Researcher: The target is the pilus assembly protein PilM from Acetobacteraceae, possibly just one domain of it: MEYSKKINFQPVKVNSKTVSSITVTLPTAVQFAKFVEAGKNKSDMDAMFELVSECSGETPLTIKNLWFFVVQDAFSFLTQAPGTSSEKATKTSSETGES

The starting design is an 89-residue minibinder: NNDDDDDEETITESEYQMYTWINGGRLKYVEGIKRMLKEEPEEGAEEKLKLTDEFARLHAEYASLLRKNGKKAKKVKKKMLDVMLKLLQ

Structure prediction before any mutation:
Amino acid sequence: MEYSKKINFQPVKVNSKTVSSITVTLPTAVQFAKFVEAGKNKSDMDAMFELVSECSGETPLTIKNLWFFVVQDAFSFLTQAPGTSSEKATKTSSETGES
Amino acid sequence: NNDDDDDEETITESEYQMYTWINGGRLKYVEGIKRMLKEEPEEGAEEKLKLTDEFARLHAEYASLLRKNGKKAKKVKKKMLDVMLKLLQ
């Protein structure tokens, strides 16, 4: 399971800096709770921008100025269901088998 | 006096798809919580499992209202998010 995703895109300028990629890391429970709470007082779009900002280390201003498909790709990655690893676990042997 | 819900709010198809997609992300996360609670029950798991079902119901209601009655949709959304916050804490 990947915990981080790097997303590359055609460069954009934000505040004199050129940005051509971001890397997002799966949110902690606190980060996701903040996203949920933000939706009570802000638009879903703003709440999404803040989540992507928190999980990428980029400022919200930078995130808002990215191509929208980049933000969408990031958000899809960040909203993966927790606890989906059970299906691959156990088995097999993890053990070292040999083979 | 007017009926506060009198004029049908119109959102664009793009806005509808975007809002639905963002709230779909919230639903996926809640479904993950539900799966974890079933695999590792903890104190209060039964109450939290009821909350995951309530969230799913509110999410469906929200989606059905989003293009029909934006004011009601906002009220349902607040309830939906309150349920989700209880699940996260």

Where do they meet?

Modeller: The binder's first helix lies along target Phe35, Asp44, Met45, Met48, Phe68, Gln72 and Phe75, reaching a loop at Pro82. Its third helix covers the target stretch from Phe32 to Lys40. All structures and outcomes here are computed, with nothing measured in an assay.

Researcher: M36F and L81Y come together. Binder Met36, in the first helix, touches target Pro82, while Leu81, in the third, rests on target Val36, Gly39 and Lys40. Is this variant a weaker or stronger partner?

Modeller: Much weaker, the prediction says, with no reliable placement on the target. The rings may be too bulky, but neither can be blamed individually.

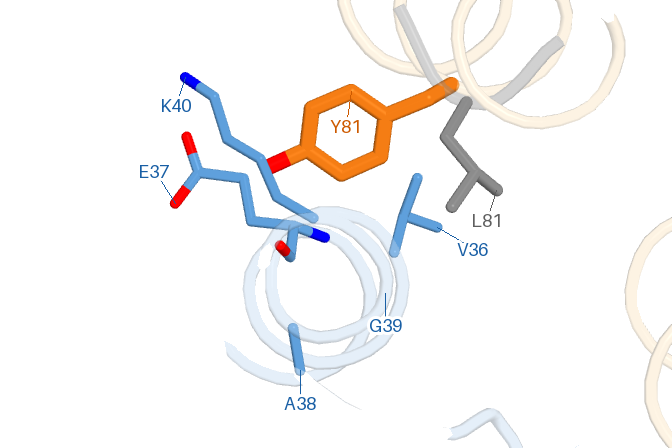
L81Y near target Val36, Gly39 and Lys40, with the old side chain gray, the new one orange and target residues blue. Each close-up shows one of several predicted models, with close polar atoms joined by dashes; the discussion ignores those that don't recur across predictions.

Researcher: What's the verdict on N23E, E39D and L88M? Binder Asn23 hydrogen-bonds to target Asp44, Glu39 has no lasting contact, and Leu88 covers target Phe32, Ala33 and Val36.

Modeller: Unfavorable: weaker predicted binding. Glu23 loses the hydrogen bond, Asp39 stays uninvolved, and Met88 lets go of Val36. An acid near Asp44 and thinner packing could both contribute.

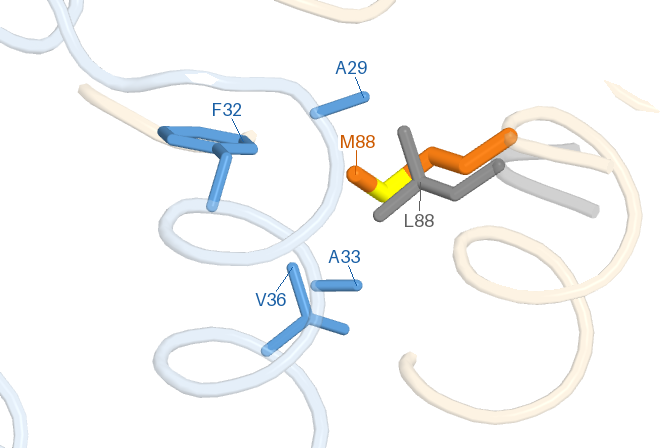
L88M beside target Phe32, Ala33 and Val36.

Researcher: Would Y29D, K77Y and L81I be preferred? Binder Tyr29 sits against target Phe32 and Pro82. Lys77 forms a salt bridge with target Asp44 and a hydrogen bond to the Gly39 backbone, and Leu81 lies over Val36, Gly39 and Lys40.

Modeller: No, the starting design is predicted to bind far better, and the variant's position is uncertain. Giving up an aromatic contact and a positive charge together may be too much.

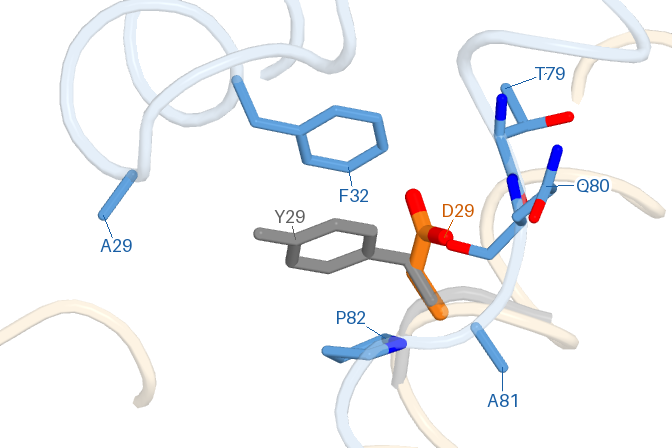
Y29D laid onto the earlier design's pose, near target Phe32, Thr79 and Pro82.

Researcher: Are M18Q and Y19R a gain, loss or neutral? In the first helix, binder Met18 contacts target Met45 and Phe68, and Tyr19 grazes Asp44.

Modeller: A predicted gain, making this the working design. Gln18 keeps Met45, and Arg19 still only grazes Asp44. A positive charge near that acid might help, but the contacts show no clear cause.

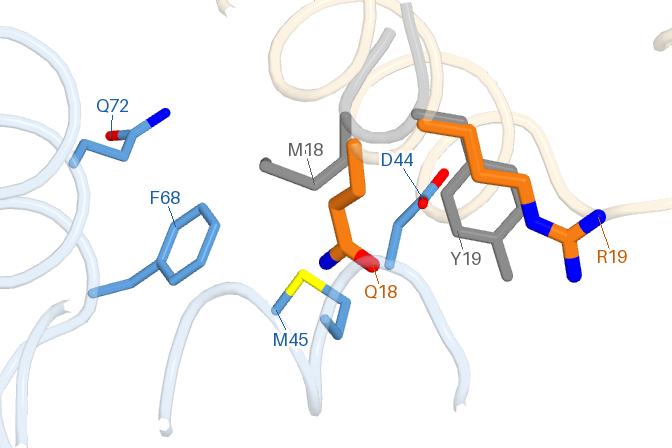
M18Q and Y19R with target Asp44, Met45, Phe68 and Gln72.

Researcher: Binder Ile22 nestles among target Asp44, Met45, Met48 and Phe75. Following I22M, how does binding compare?

Modeller: It is predicted to be worse. Met22 reaches target Phe35 but leaves Met45, while binder Gln18 also loses Met45 and Asn23 loses its hydrogen bond. Branched isoleucine probably seats this part of the helix better than flexible methionine.

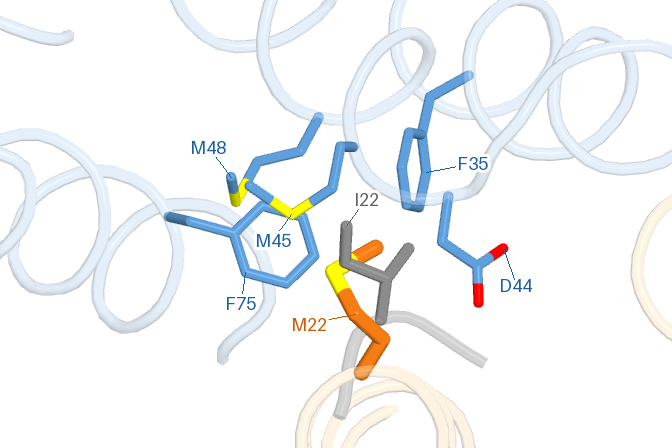
I22M among target Phe35, Asp44, Met45, Met48 and Phe75.

Researcher: Binder Trp21 spans target Met48, Phe68, Gln72 and Phe75. Where does W21F land relative to the working design?

Modeller: Above it in predicted binding, so it is carried forward. Phe21 keeps only Gln72 and Phe75, but binder Ile22 now reaches target Phe35. The smaller ring may let the helix settle more snugly.

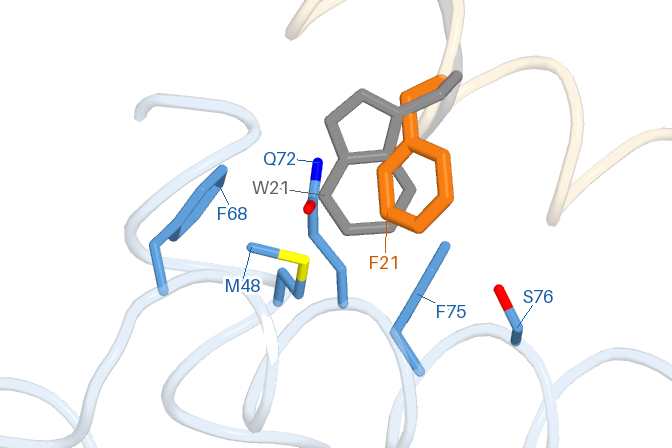
W21F beside target Met48, Phe68, Gln72 and Phe75.

Researcher: Binder Gly25, in the first helix, hardly reaches target Phe75 and Thr79. Does G25A make a weaker or stronger partner?

Modeller: Apparently neither, by prediction, so the working design stays. The new methyl meets Phe75, and binder Lys77 leans on target Gly39. There seems to be room for alanine, without a clear benefit here.

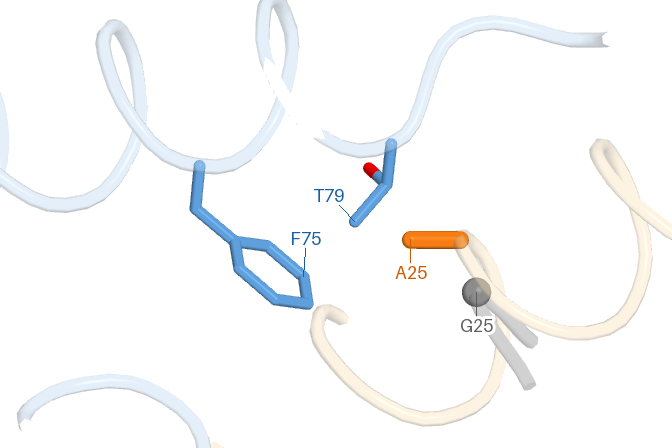
G25A facing target Phe75 and Thr79.

Researcher: What's the verdict on E40H? Binder Glu40 is in a loop, without steady target contact.

Modeller: Indifferent: no real change in predicted binding, and it is not kept. His40 also stays clear of the target. Binder Ile22 slips off target Phe35 at no apparent cost.

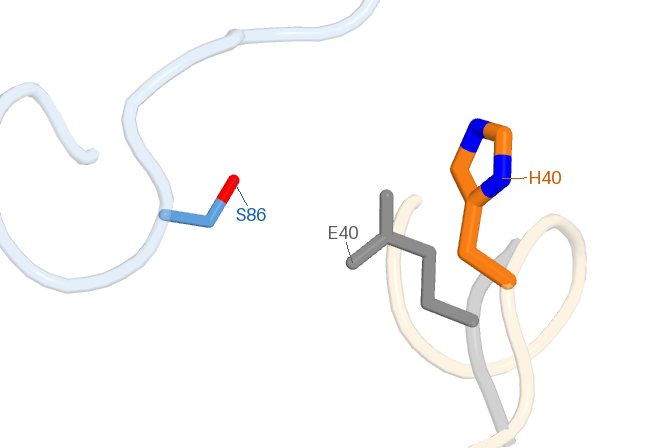
E40H with target Ser86.

Researcher: Binder Lys28 skims target Ser76, Thr79 and Gln80. Would K28R be preferred?

Modeller: No, neither is predicted to bind better, so Lys28 remains. Arginine skims the same residues, and binder Ile22 again leaves Phe35. Keeping the charge at an edge position plausibly alters little.

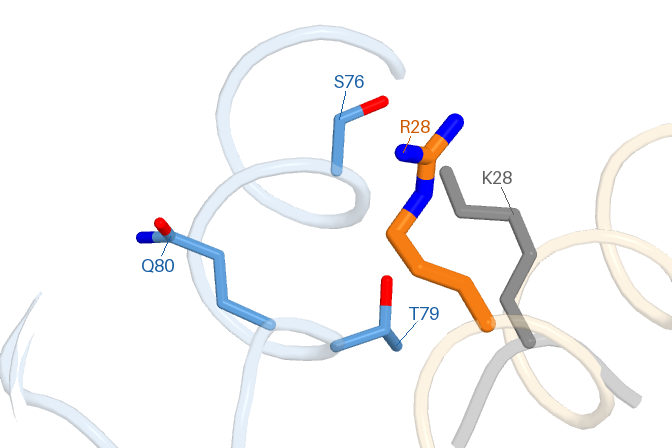
K28R near target Ser76, Thr79 and Gln80.

Researcher: How would you label R26P, Y29F and E39M? Binder Arg26 lies against target Phe35 and pairs with Asp44. Tyr29 now contacts target Phe32, Thr79, Ala81 and Pro82, while Glu39 has no regular partner.

Modeller: A large predicted loss, with no dependable binding arrangement. Proline removes the charge and tends to disrupt helices, making it the likeliest suspect, though it isn't isolated.

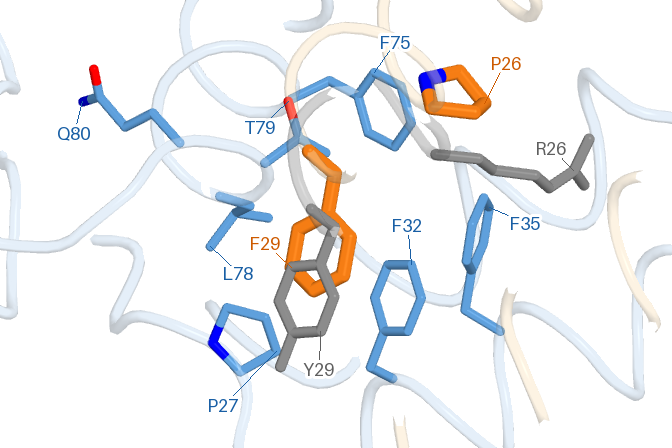
Y29F and R26P with target Phe32, Phe35, Phe75 and Thr79.

Researcher: Following R26Y alone, replacing that same partner of target Phe35 and Asp44, how does the binder compare?

Modeller: It is predicted to bind far worse. Tyr26 keeps Phe35 but cannot form the salt bridge. Binder Lys78 picks up target Lys40, while Ile22 loses Phe35 and Tyr29 loses Thr79. Packing at position 26 seems unable to replace the charge pairing.

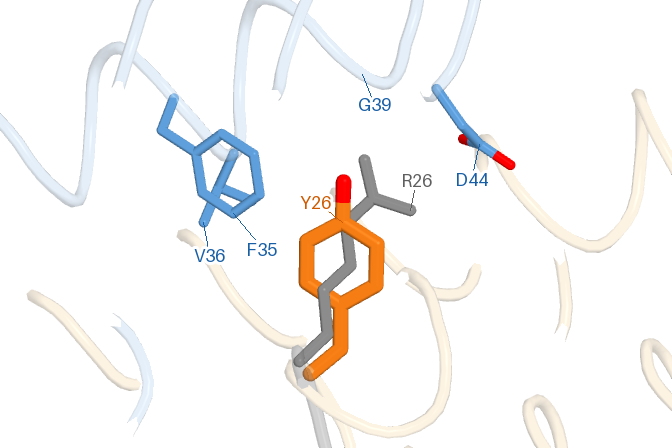
R26Y between target Phe35 and Asp44.

Researcher: Binder Phe21 rests on target Gln72 and Phe75. Where does F21I land?

Modeller: Below the working design in predicted binding. Ile21 only brushes those residues. Being hydrophobic seems insufficient here, and the reach of a flat ring probably matters.

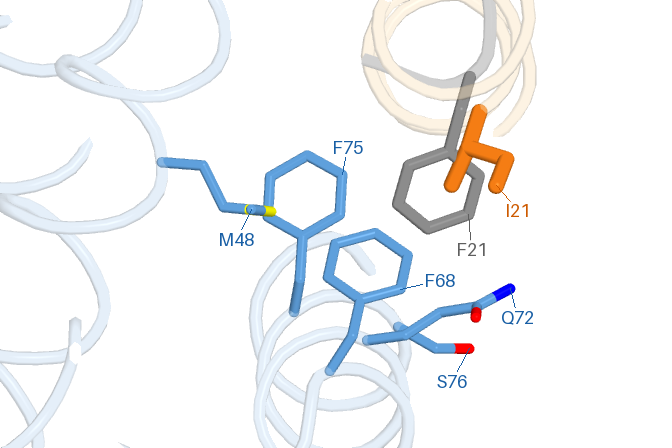
F21I near target Gln72 and Phe75.

Researcher: Do R26F, I33T and E40Q make a weaker or stronger partner? Binder Arg26 engages target Phe35 and Asp44, Ile33 grazes Pro82, and Glu40 has no stable contact.

Modeller: Much weaker, as modelled. Phe26 retains Phe35 without the salt bridge, and Thr33 and Gln40 stay peripheral. Binder Ile22 loses Phe35, and Lys77 its hydrogen bond to target Gly39. This echoes R26Y, although the other changes may contribute.

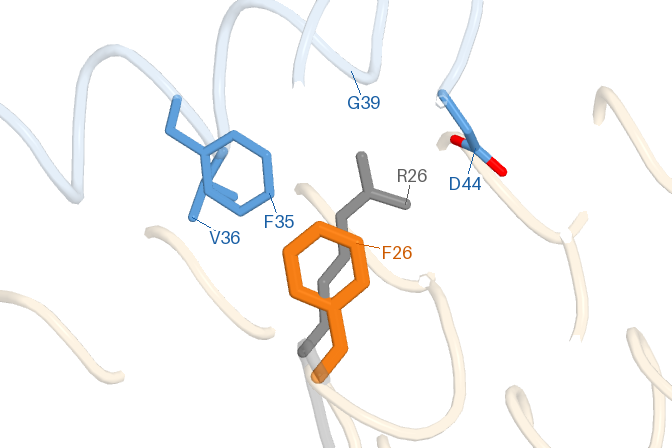
R26F beside target Phe35, Gly39 and Asp44.

Researcher: What's the verdict on F21D with Y29T? These replace the binder's ring on target Gln72 and Phe75, and its ring between Phe32 and the Pro82 loop.

Modeller: Strongly unfavorable for predicted binding. Asp21 hydrogen-bonds to Gln72 but abandons Phe75. Thr29 keeps Phe32 and bonds to the Thr79 backbone, losing Ala81 and Pro82. The new hydrogen bonds apparently cannot repay the lost nonpolar packing.

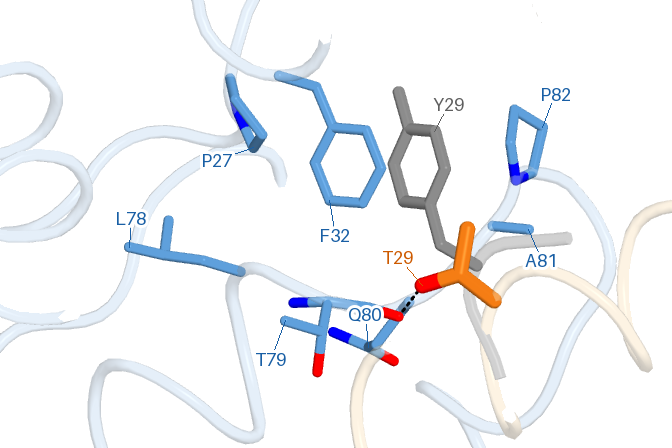
Y29T near target Phe32, Thr79, Ala81 and Pro82.

Researcher: Would F21V, N23Y and Y29I be preferred? They replace the same two binder rings, plus Asn23, which currently has no steady hold on the target.

Modeller: No, the working design is expected to bind far better. Val21 keeps only target Gln72, Ile29 keeps only Phe32 and Thr79, and Tyr23 finds no partner. Binder Ile22 also leaves Phe35. The shorter side chains at 21 and 29 probably leave gaps.

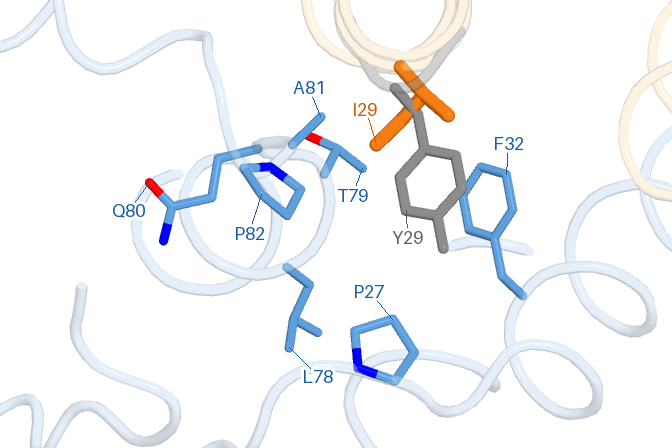
Y29I near target Phe32, Thr79, Ala81 and Pro82.

Researcher: Gain, loss or neutral for K28R, M36P and L85M? Binder Lys28 skims the target around Thr79, Met36 touches Pro82, and Leu85, in the third helix, covers Ala33 and Val36.

Modeller: A large predicted loss, with no trustworthy position for the binder. K28R alone is neutral, which points toward the others. Proline could distort the first helix, but Met85 isn't cleared.

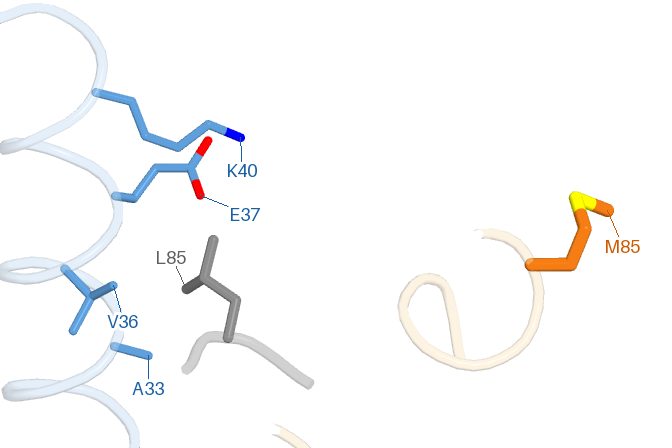
L85M laid onto the earlier design's pose, near target Ala33, Val36 and Glu37.

Researcher: Following R26T, I33L and E39D, how does binding compare? Binder Arg26 holds target Phe35 and Asp44, Ile33 just reaches Pro82, and Glu39 has no lasting contact.

Modeller: It is predicted to be far worse. Thr26 loses the salt bridge and scarcely meets Phe35, while Leu33 and Asp39 behave like their predecessors. Losing arginine is again the likeliest cause.

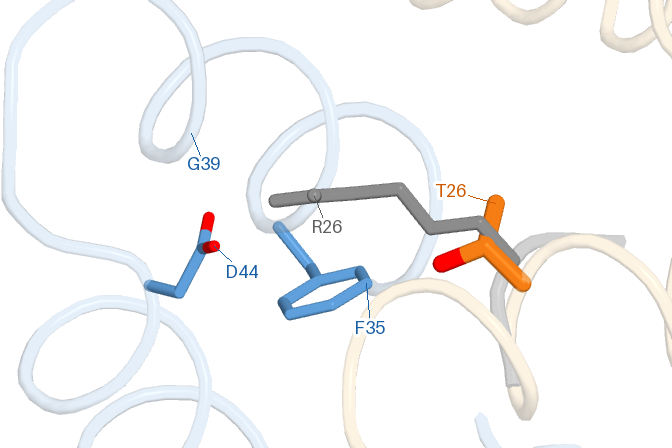
R26T with target Phe35, Gly39 and Asp44.

Researcher: Where do F21Q and L85F land? Binder Phe21 lies on target Gln72 and Phe75, and Leu85 on Ala33 and Val36.

Modeller: Far below the working design, by prediction. Gln21 touches and hydrogen-bonds to Gln72 but loses Phe75, and Phe85 shifts to target Glu37. Binder Ile22, Tyr29 and Leu81 lose Phe35, Thr79 and Val36 respectively. Both helices seem less well seated, so either change could be responsible.

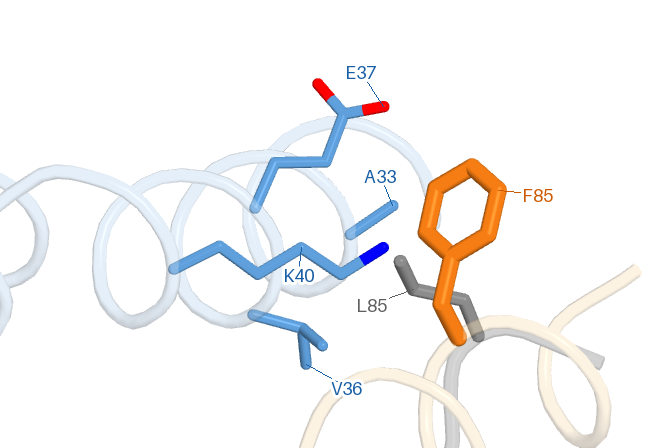
L85F beside target Ala33, Val36, Glu37 and Lys40.

Researcher: Do D7E, G25A and K28R make a weaker or stronger partner? Binder Asp7 is in a loop with no steady contact, Gly25 grazes target Phe75 and Thr79, and Lys28 skims Ser76, Thr79 and Gln80.

Modeller: Stronger, the prediction suggests, and all three are kept. Ala25 meets Phe75, Arg28 brushes target Ala81, and Glu7 stays uninvolved. Binder Ile22 loses Phe35 and Tyr29 loses Thr79. G25A and K28R are each neutral alone, and the contacts don't explain the combined gain.

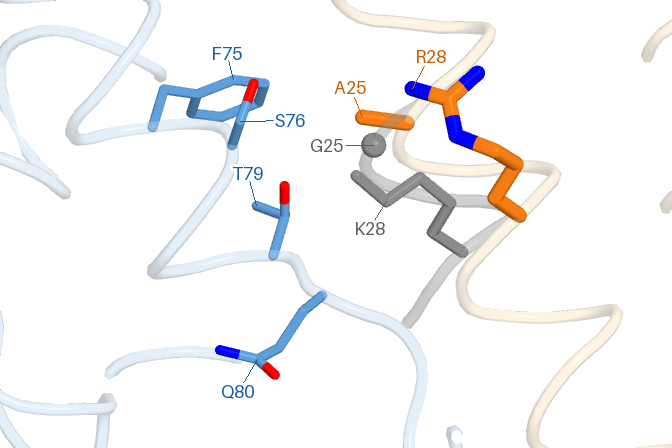
K28R and G25A near target Phe75, Ser76, Thr79 and Gln80.

Researcher: Which design is best overall?

Modeller: That one, carrying D7E, M18Q, Y19R, W21F, G25A and K28R. It is predicted to bind far better than the start, with a confidently modelled interface. Its sequence is: NNDDDDEEETITESEYQQRTFINGARLRYVEGIKRMLKEEPEEGAEEKLKLTDEFARLHAEYASLLRKNGKKAKKVKKKMLDVMLKLLQ

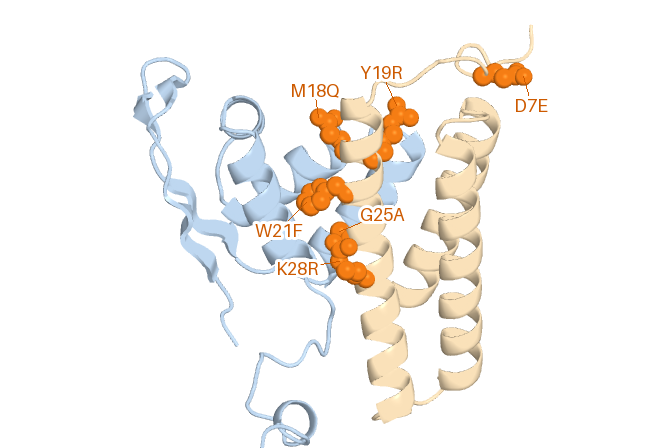
The whole final complex, with the target pale blue, the binder pale orange and side chains that differ from the start as orange spheres.

Researcher: What does this target want from a binder?

Modeller: The predictions favor nonpolar packing anchored by charge pairing at target Asp44. On the binder's first helix, the clearest preferences are arginine at 26 for Asp44 and Phe35, phenylalanine at 21 for Gln72 and Phe75, and isoleucine at 22 among Met45, Met48 and Phe75. Alanine fits at 25. Binder Tyr29 and Met36 cover the Pro82 loop, though they are only ever changed alongside other residues.

On the third helix, the favored design keeps Lys77 paired with target Asp44, Asp82 paired with target Lys40, and Leu81, Met84, Leu85 and Leu88 over the patch around target Phe32 and Val36. None of these is tested singly.

The predictions argue against removing the charge at 26 or shrinking position 21 below phenylalanine. More tentatively, they disfavor prolines in the first helix, bulky rings at 81 or 85, and trading aromatic packing for hydrogen bonds.